Designing a minibinder for an ArsR/SmtB family transcription factor

The surface this binder covers is largely helical, with leucines and aromatic side chains interspersed with charged ones. It belongs to the target, an ArsR/SmtB family transcription factor from Actinomycetes.

Target sequence: MAVTFEALAHPVRQDILAELRARPRTVNELVDSLRISQPLASKHLRVLRDAGFVVAVPEAQKRRYALRPEAFAEVAQWLEPYRWMWEDRLDLLGAQLDEMKEEDEP

The starting binder has 82 residues: SKKEKKELYEKKKEFYDIAKELQPILPEKLDDLIENGGDAKALAFVGDVYLKGPDIILAVINGDLETVDKALVKVKEMKAAA

Predicted structure:
């Protein structure tokens, strides 16, 4: 899952996913819309496909890439337990602050 | 020194207040992402905050003024982007 999340951490991949959210596209359409090279687009699409964010469907002699929206829910659900870590550690900091304040009050 | 202890308290308190304001916003964004998948930028933001945030908080708990100053920059950036 950390590898899956890392796939989102690149601005070019975020731009590709935004384009695919609007509609499925070929590599050449992404090259044209994002003004990036075909090798770069293909490399990022491979990363996104391997991470499960896109699927490639053969279309004649080309591939049309589509976003797999379920992947986003899967990552979001994987992140839910980290909410408890936030709460726990904020509670610890709050207790420390209360103790520091009591030491300084007359 | 007493001045250094007060400054540390005030900076940790500022961090805490900002982080507490940010805490309830994140579950709302996660719920949106589960229901309306495909917002890669939003998921990257929320994920980065959730994965890094607990360590940043722990660093504030254990940190000196320099550490807390760095954490304040990070949490303010997170809040602004939220």
């Amino acid at each position: 899952m950390a590898v899956t999340f890392e796939a989102l951490a690149h601005p070019v991949r975020q731009d590709i996913l935004a384009e695919l959210r609007a509609r499925p596209r070929t590599v050449n359409e992404l090259v044209d819309s994002l003004r990036i090279s075909q090798p770069l687009a293909s490399k990022h699409l491979r990363v996104l496909r391997d991470a499960g964010f896109v699927v490639a469907v053969p279309e004649a002699q080309k591939r049309r890439y589509a976003l797999r929206p379920e992947a986003f829910a899967e990552v979001a659900q994987w992140l839910e337990p980290y909410r408890w870590m936030w709460e726990d550690r904020l509670d610890l900091l709050g207790a420390q602050l209360d103790e520091m304040k009591e030491e300084d009050e007359p | 020194s007493k001045k250094e202890k007060k400054e540390l308290y005030e900076k940790k308190k500022e961090f805490y207040d900002i982080a507490k304001e940010l805490q309830p916003i994140l579950p709302e964004k996660l719920d949106d992402l589960i229901e309306n998948g495909g917002d890669a930028k939003a998921l990257a933001f929320v994920g980065d905050v959730y994965l890094k945030g607990p360590d940043i908080i722990l660093a504030v708990i254990n940190g000196d003024l320099e550490t807390v100053d760095k954490a304040l920059v990070k949490v303010k950036e997170m809040k602004a982007a939220a």

Every structure and binding effect described here comes from computation, not measurement. All swaps are in the binder. Each mutant is compared with the parent, the best design so far, and its swaps are carried forward only if it is predicted to do better.

1. Q: Is valine 49 to alanine good or bad for predicted binding? A: Neither. Binder Val49 rests against target Trp86 and hydrogen-bonds to it through the backbone, whereas alanine only grazes it. That contact seems dispensable.

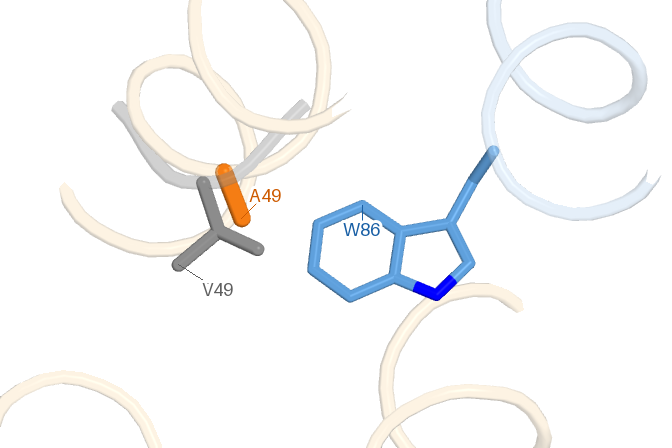
Valine 49 to alanine beside target Trp86, with the old side chain gray, the new one orange and the target blue. These views use one predicted model apiece and draw its polar contacts as dashes; some don't hold up in repeat predictions, and the text doesn't count them.

2. Q: Is a mutant with glycine 53 to leucine and isoleucine 57 to lysine predicted to outperform the parent? A: No, it falls far short. Leucine presses on target Trp86, which glycine hardly reaches. Lysine keeps isoleucine's contacts with target Trp86, Arg89 and Leu90 and adds a hydrogen bond to the Trp86 backbone. Crowding or a partly buried charge could outweigh these gains, but the swaps cannot be separated.

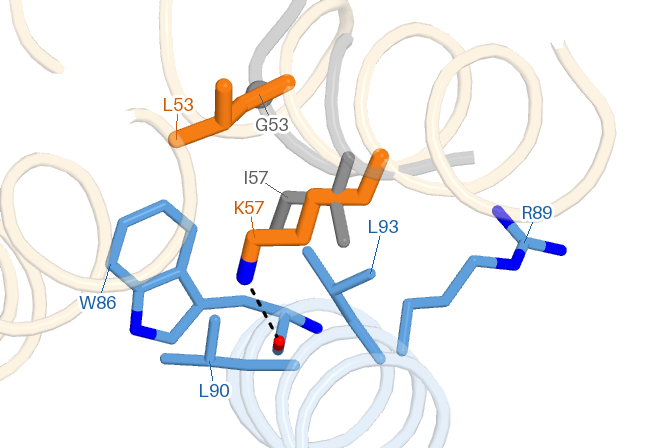
Glycine 53 to leucine and isoleucine 57 to lysine, with target Trp86, Arg89, Leu90 and Leu93.

3. Q: What do leucine 26 to valine and isoleucine 57 to lysine do to the modelled strength of the complex? A: They weaken it. The shorter valine loses leucine's hold on target Trp86, while lysine again bonds to that residue's backbone. Both lysine mutants suffer, suggesting that this oily site dislikes charge, though the swap is never tested alone.

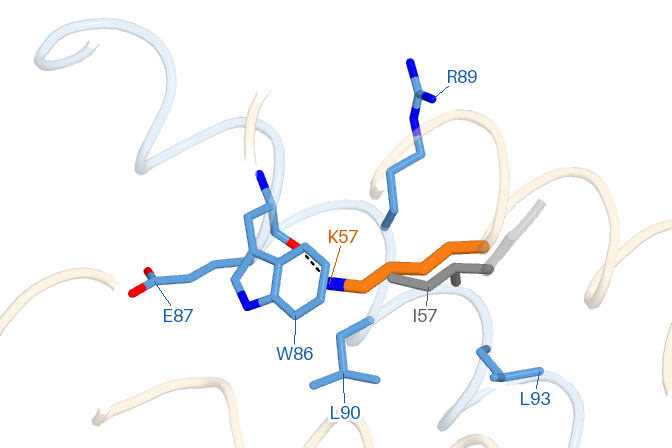
Isoleucine 57 to lysine, with target Trp86, Arg89, Leu90 and Leu93.

4. Q: Which way does predicted affinity move with tyrosine 9 to phenylalanine? A: It stays put. Either ring, on the binder's first helix, lies against target Leu97, Met100 and Lys101, so the hydroxyl appears unnecessary.

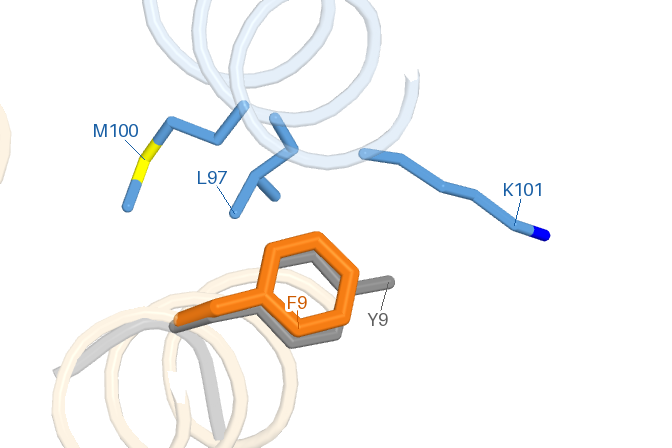
Tyrosine 9 to phenylalanine, with target Leu97, Met100 and Lys101.

5. Q: Does the isoleucine 61 to tyrosine mutant lose predicted affinity? A: No, affinity is preserved. Tyrosine retains the contacts with target Leu92 and Leu93 and the backbone hydrogen bond to Gln96. It also leans on Gln96, to no evident benefit.

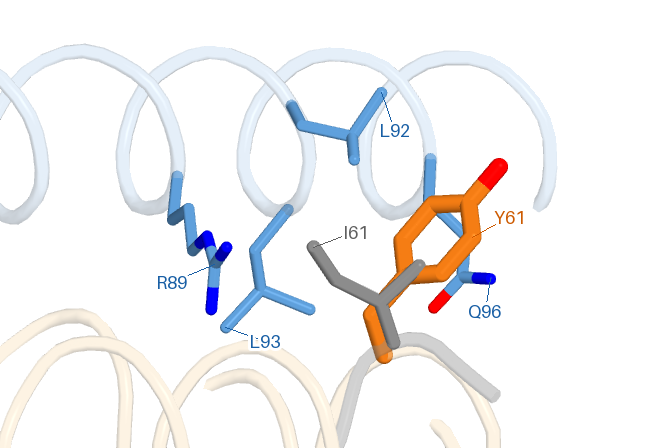
Isoleucine 61 to tyrosine, with target Leu92, Leu93 and Gln96.

6. Q: Is phenylalanine 15 to tyrosine good or bad for modelled binding? A: Neither. Both rings meet target Leu93, and the contacts gained and lost elsewhere seem to balance.

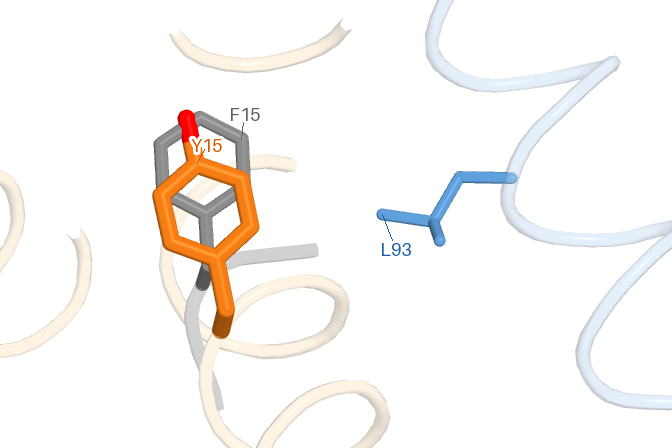
Phenylalanine 15 to tyrosine beside target Leu93.

7. Q: Is a mutant with lysine 13 to valine and tyrosine 16 to aspartate expected to beat the parent? A: No, it does far worse, and no reliable bound arrangement emerges. In the parent, Lys13 touches target Leu97, and Tyr16 spreads over target Leu90, Leu93, Gly94 and Leu97. Putting a small, charged aspartate on that nonpolar patch is a plausible cause, but valine may contribute.

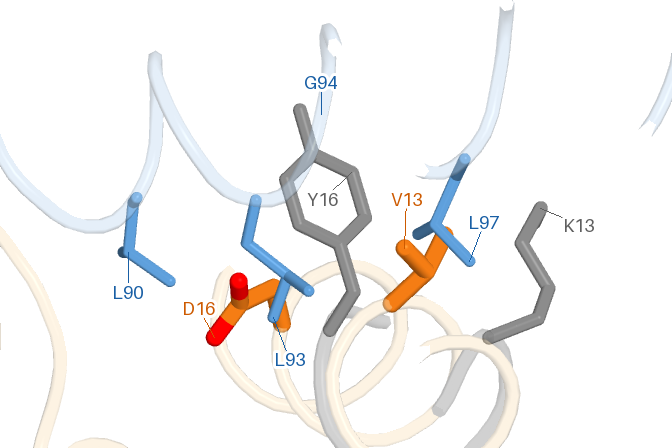
Lysine 13 to valine and tyrosine 16 to aspartate, laid onto the parent's pose near target Leu90, Leu93, Gly94 and Leu97.

8. Q: What does proline 27 to serine do to the predicted strength of the complex? A: It strengthens it, and this mutant becomes the parent. Proline simply touches target Arg83, whereas serine hydrogen-bonds to it through side chain and backbone. Binder Leu30 now meets Arg83 too, and binder Asp31 forms a salt bridge with it. Removing a proline may also relax the binder's first helix.

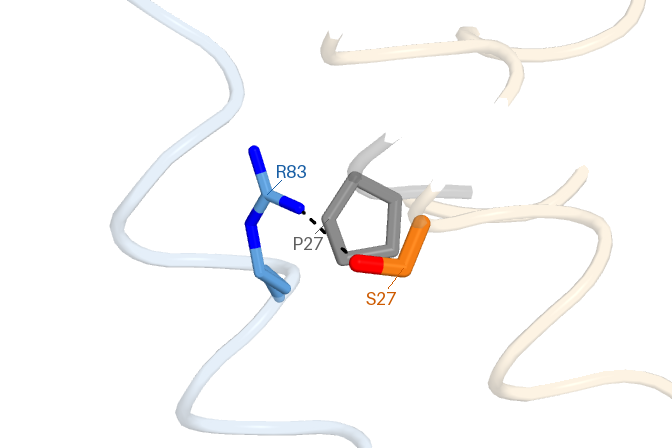
Proline 27 to serine beside target Arg83.

9. Q: Which way does computed affinity go with aspartate 39 to glutamate? A: Nowhere. From a binder loop, the longer glutamate reaches target Arg21, which aspartate only brushes, but the closer contact apparently adds little.

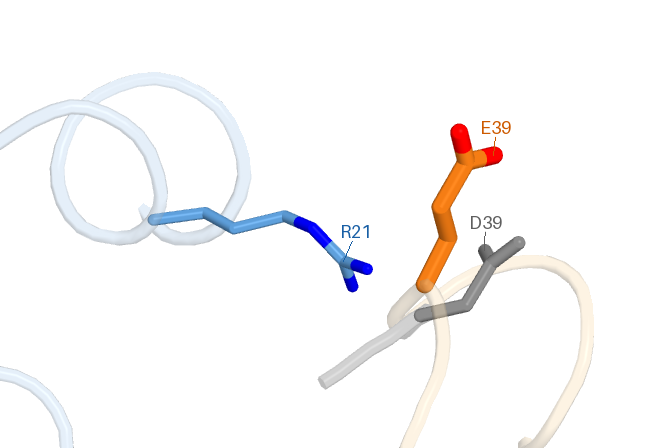
Aspartate 39 to glutamate beside target Arg21.

10. Q: Does glutamate 35 to lysine cost any predicted affinity? A: No, affinity holds. Neither side chain makes lasting contact with the target, which probably explains why reversing the charge is tolerated.

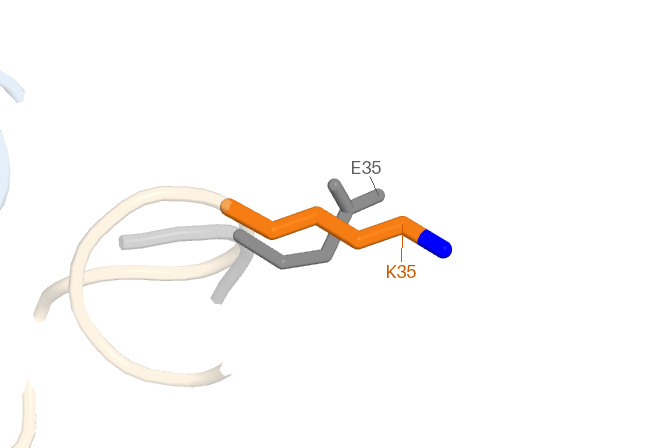
Glutamate 35 to lysine, with no target residue near enough to draw.

11. Q: Is alanine 40 to threonine good or bad for predicted binding? A: Bad. Both residues touch target Leu17, so the contacts leave the loss unexplained. A branched, polar side chain may fit this part of the binder's second helix poorly.

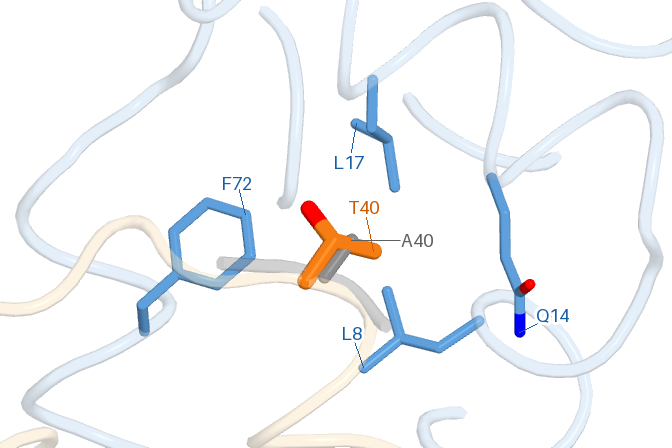
Alanine 40 to threonine, with target Leu8, Gln14, Leu17 and Phe72.

12. Q: Is the leucine 51 to tyrosine mutant predicted to outperform the parent? A: No, they are on par. Leucine sits among target Phe5, Trp78, Leu79 and Tyr82. Tyrosine gives up Leu79 but keeps the aromatic neighbors, which seems sufficient.

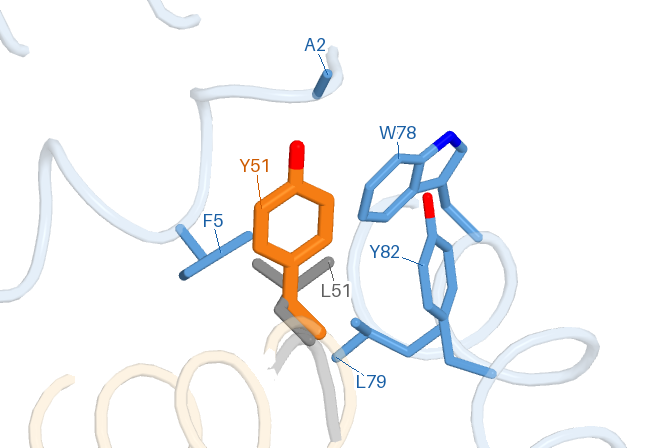
Leucine 51 to tyrosine, with target Phe5, Trp78, Leu79 and Tyr82.

13. Q: What do tyrosine 16 to arginine and leucine 43 to arginine do to the computed strength of the complex? A: They weaken it. Binder Arg16 stays on target Leu93, Gly94 and Leu97, but trades packing against Leu90 for a hydrogen bond to its backbone. Binder Arg43 bonds to the backbone of target Leu8 and touches Gln14, but abandons leucine's contacts with target Phe5, Phe72, Val75 and Ala76. The new bonds probably cannot repay the lost hydrophobic packing, though each swap's share is unknown.

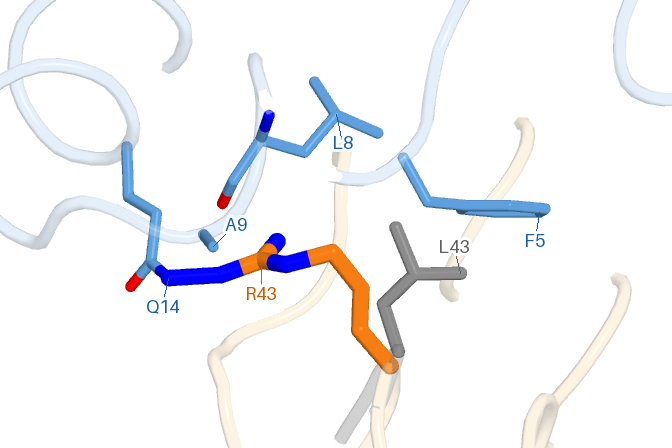
Leucine 43 to arginine near target Phe5, Leu8, Ala9 and Gln14, with the old binder laid onto the new pose.

14. Q: Which way does predicted affinity move with leucine 51 to isoleucine and valine 60 to alanine? A: It stays level. Isoleucine keeps leucine's contacts with target Phe5, Trp78, Leu79 and Tyr82. Alanine largely lets go of target Leu93, suggesting that valine's contact there is not essential.

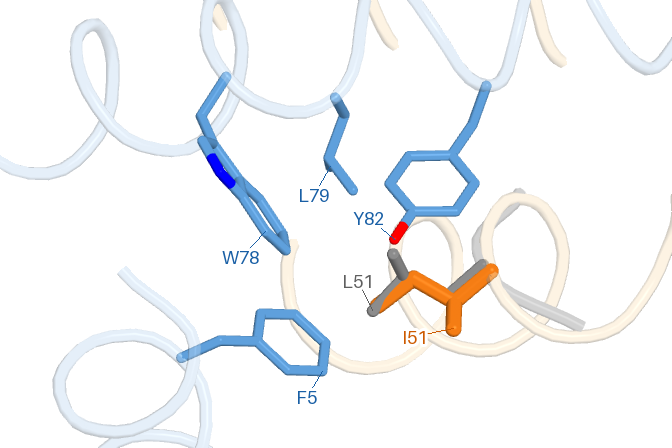
Leucine 51 to isoleucine, with target Phe5, Trp78, Leu79 and Tyr82.

15. Q: Does a mutant with glutamine 23 to asparagine and valine 75 to isoleucine lose predicted affinity? A: No, it gains, and becomes the parent. Glutamine lies against target Trp86 and Leu90, while the shorter asparagine hydrogen-bonds to Trp86. In the binder's third helix, Ile75 just grazes Trp86, where valine has no stable contact. The hydrogen bond or better packing within the binder could help, and neither swap can be credited alone.

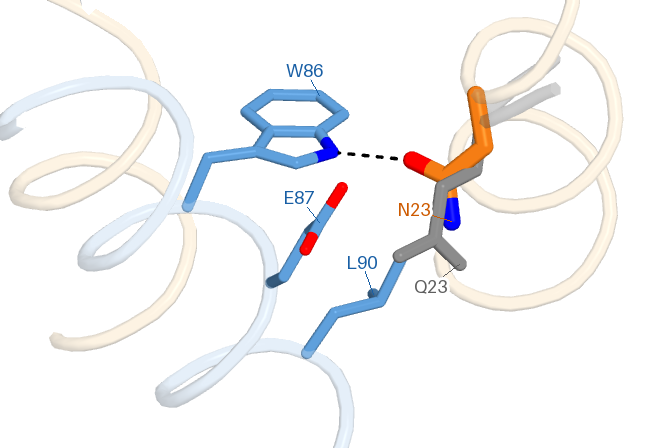
Glutamine 23 to asparagine, with target Trp86, Glu87 and Leu90.

16. Q: Is valine 49 to isoleucine good or bad for modelled binding? A: Bad. Both touch target Trp86, while binder Leu43 loses target Phe5 and Phe53. Since alanine is tolerated at position 49 in an earlier parent, the site may have little room for anything larger than valine.

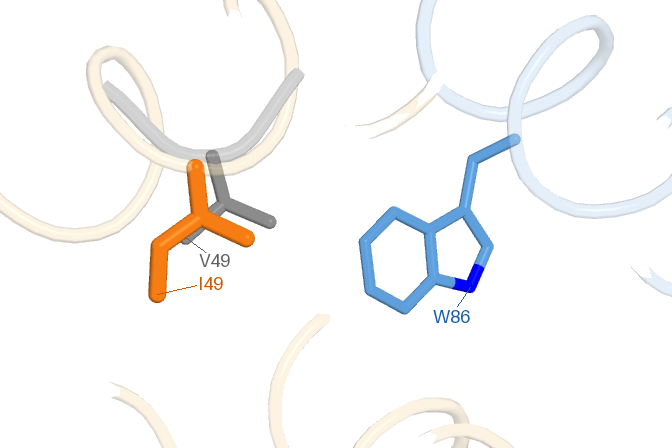
Valine 49 to isoleucine beside target Trp86.

17. Q: Is the alanine 44 to methionine mutant expected to outperform the parent? A: Yes, and it takes over as parent. Alanine scarcely reaches target Leu8 and Gln14, whereas methionine settles against Leu8 and Ala9. Its long, flexible side chain probably covers nonpolar surface that alanine leaves open.

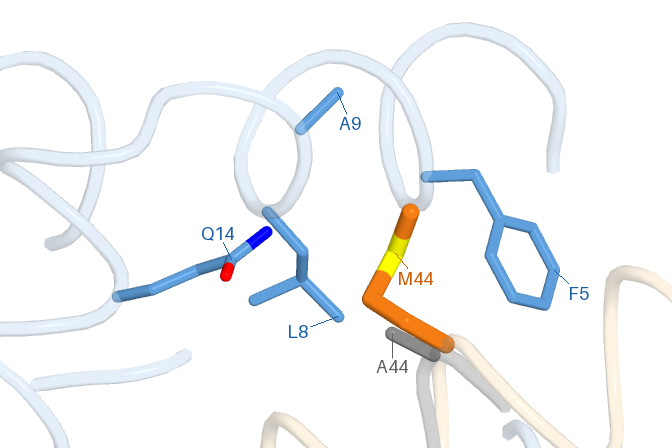
Alanine 44 to methionine, with target Phe5, Leu8, Ala9 and Gln14.

18. Q: What do phenylalanine 15 to tyrosine and serine 27 to arginine do to the predicted strength of the complex? A: Nothing notable. Tyrosine again keeps target Leu93. In this parent, serine only skims target Arg83 and Glu87. Arginine forms a salt bridge with Glu87 but brings like charge near Arg83, which loses its bridge to binder Asp31. These effects may cancel.

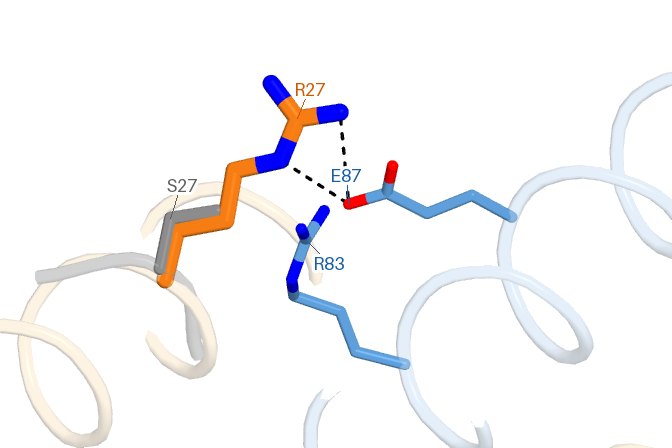
Serine 27 to arginine, with target Arg83 and Glu87.

The best design overall is mutant 17, which carries proline 27 to serine, glutamine 23 to asparagine, valine 75 to isoleucine and alanine 44 to methionine. It is predicted to bind far better than the start, with a confidently modelled interface.

Final sequence: SKKEKKELYEKKKEFYDIAKELNPILSEKLDDLIENGGDAKALMFVGDVYLKGPDIILAVINGDLETVDKALVKIKEMKAAA

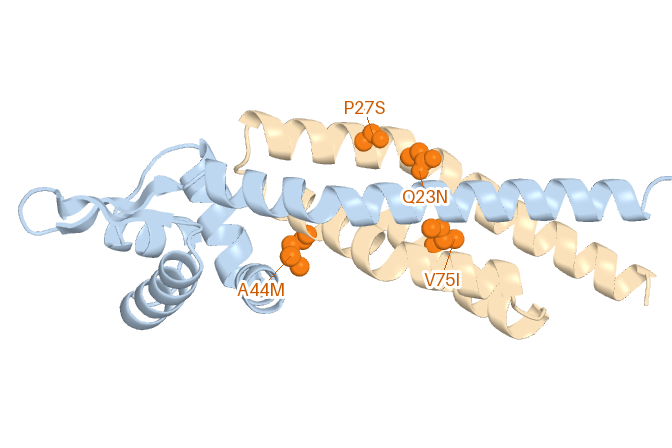
The whole final complex, with the target pale blue, the binder pale orange and side chains that differ from the start as orange spheres.

What does this target want from a binder? The predictions favor broad hydrophobic coverage. Binder Tyr16 and Ile57 lie along the target helix bearing Trp86 and Leu90, and binder Leu26 touches Trp86. Binder Leu43 and Met44 cover the patch around target Leu8. Position 51 accepts leucine, isoleucine or tyrosine against the target's aromatic cluster, and positions 9 and 15 take either phenylalanine or tyrosine.

Among polar residues, the predictions favor serine over proline at binder position 27, near target Arg83, although its hydrogen bonds do not persist in the final design. Binder Asn23, bonded to target Trp86, is favored as a pair with binder Ile75.

The predictions also favor keeping binder position 40 as alanine and position 49 no larger than valine. They lean against charge at positions 16, 43 and 57, even when it brings a new hydrogen bond, although that evidence comes only from paired swaps.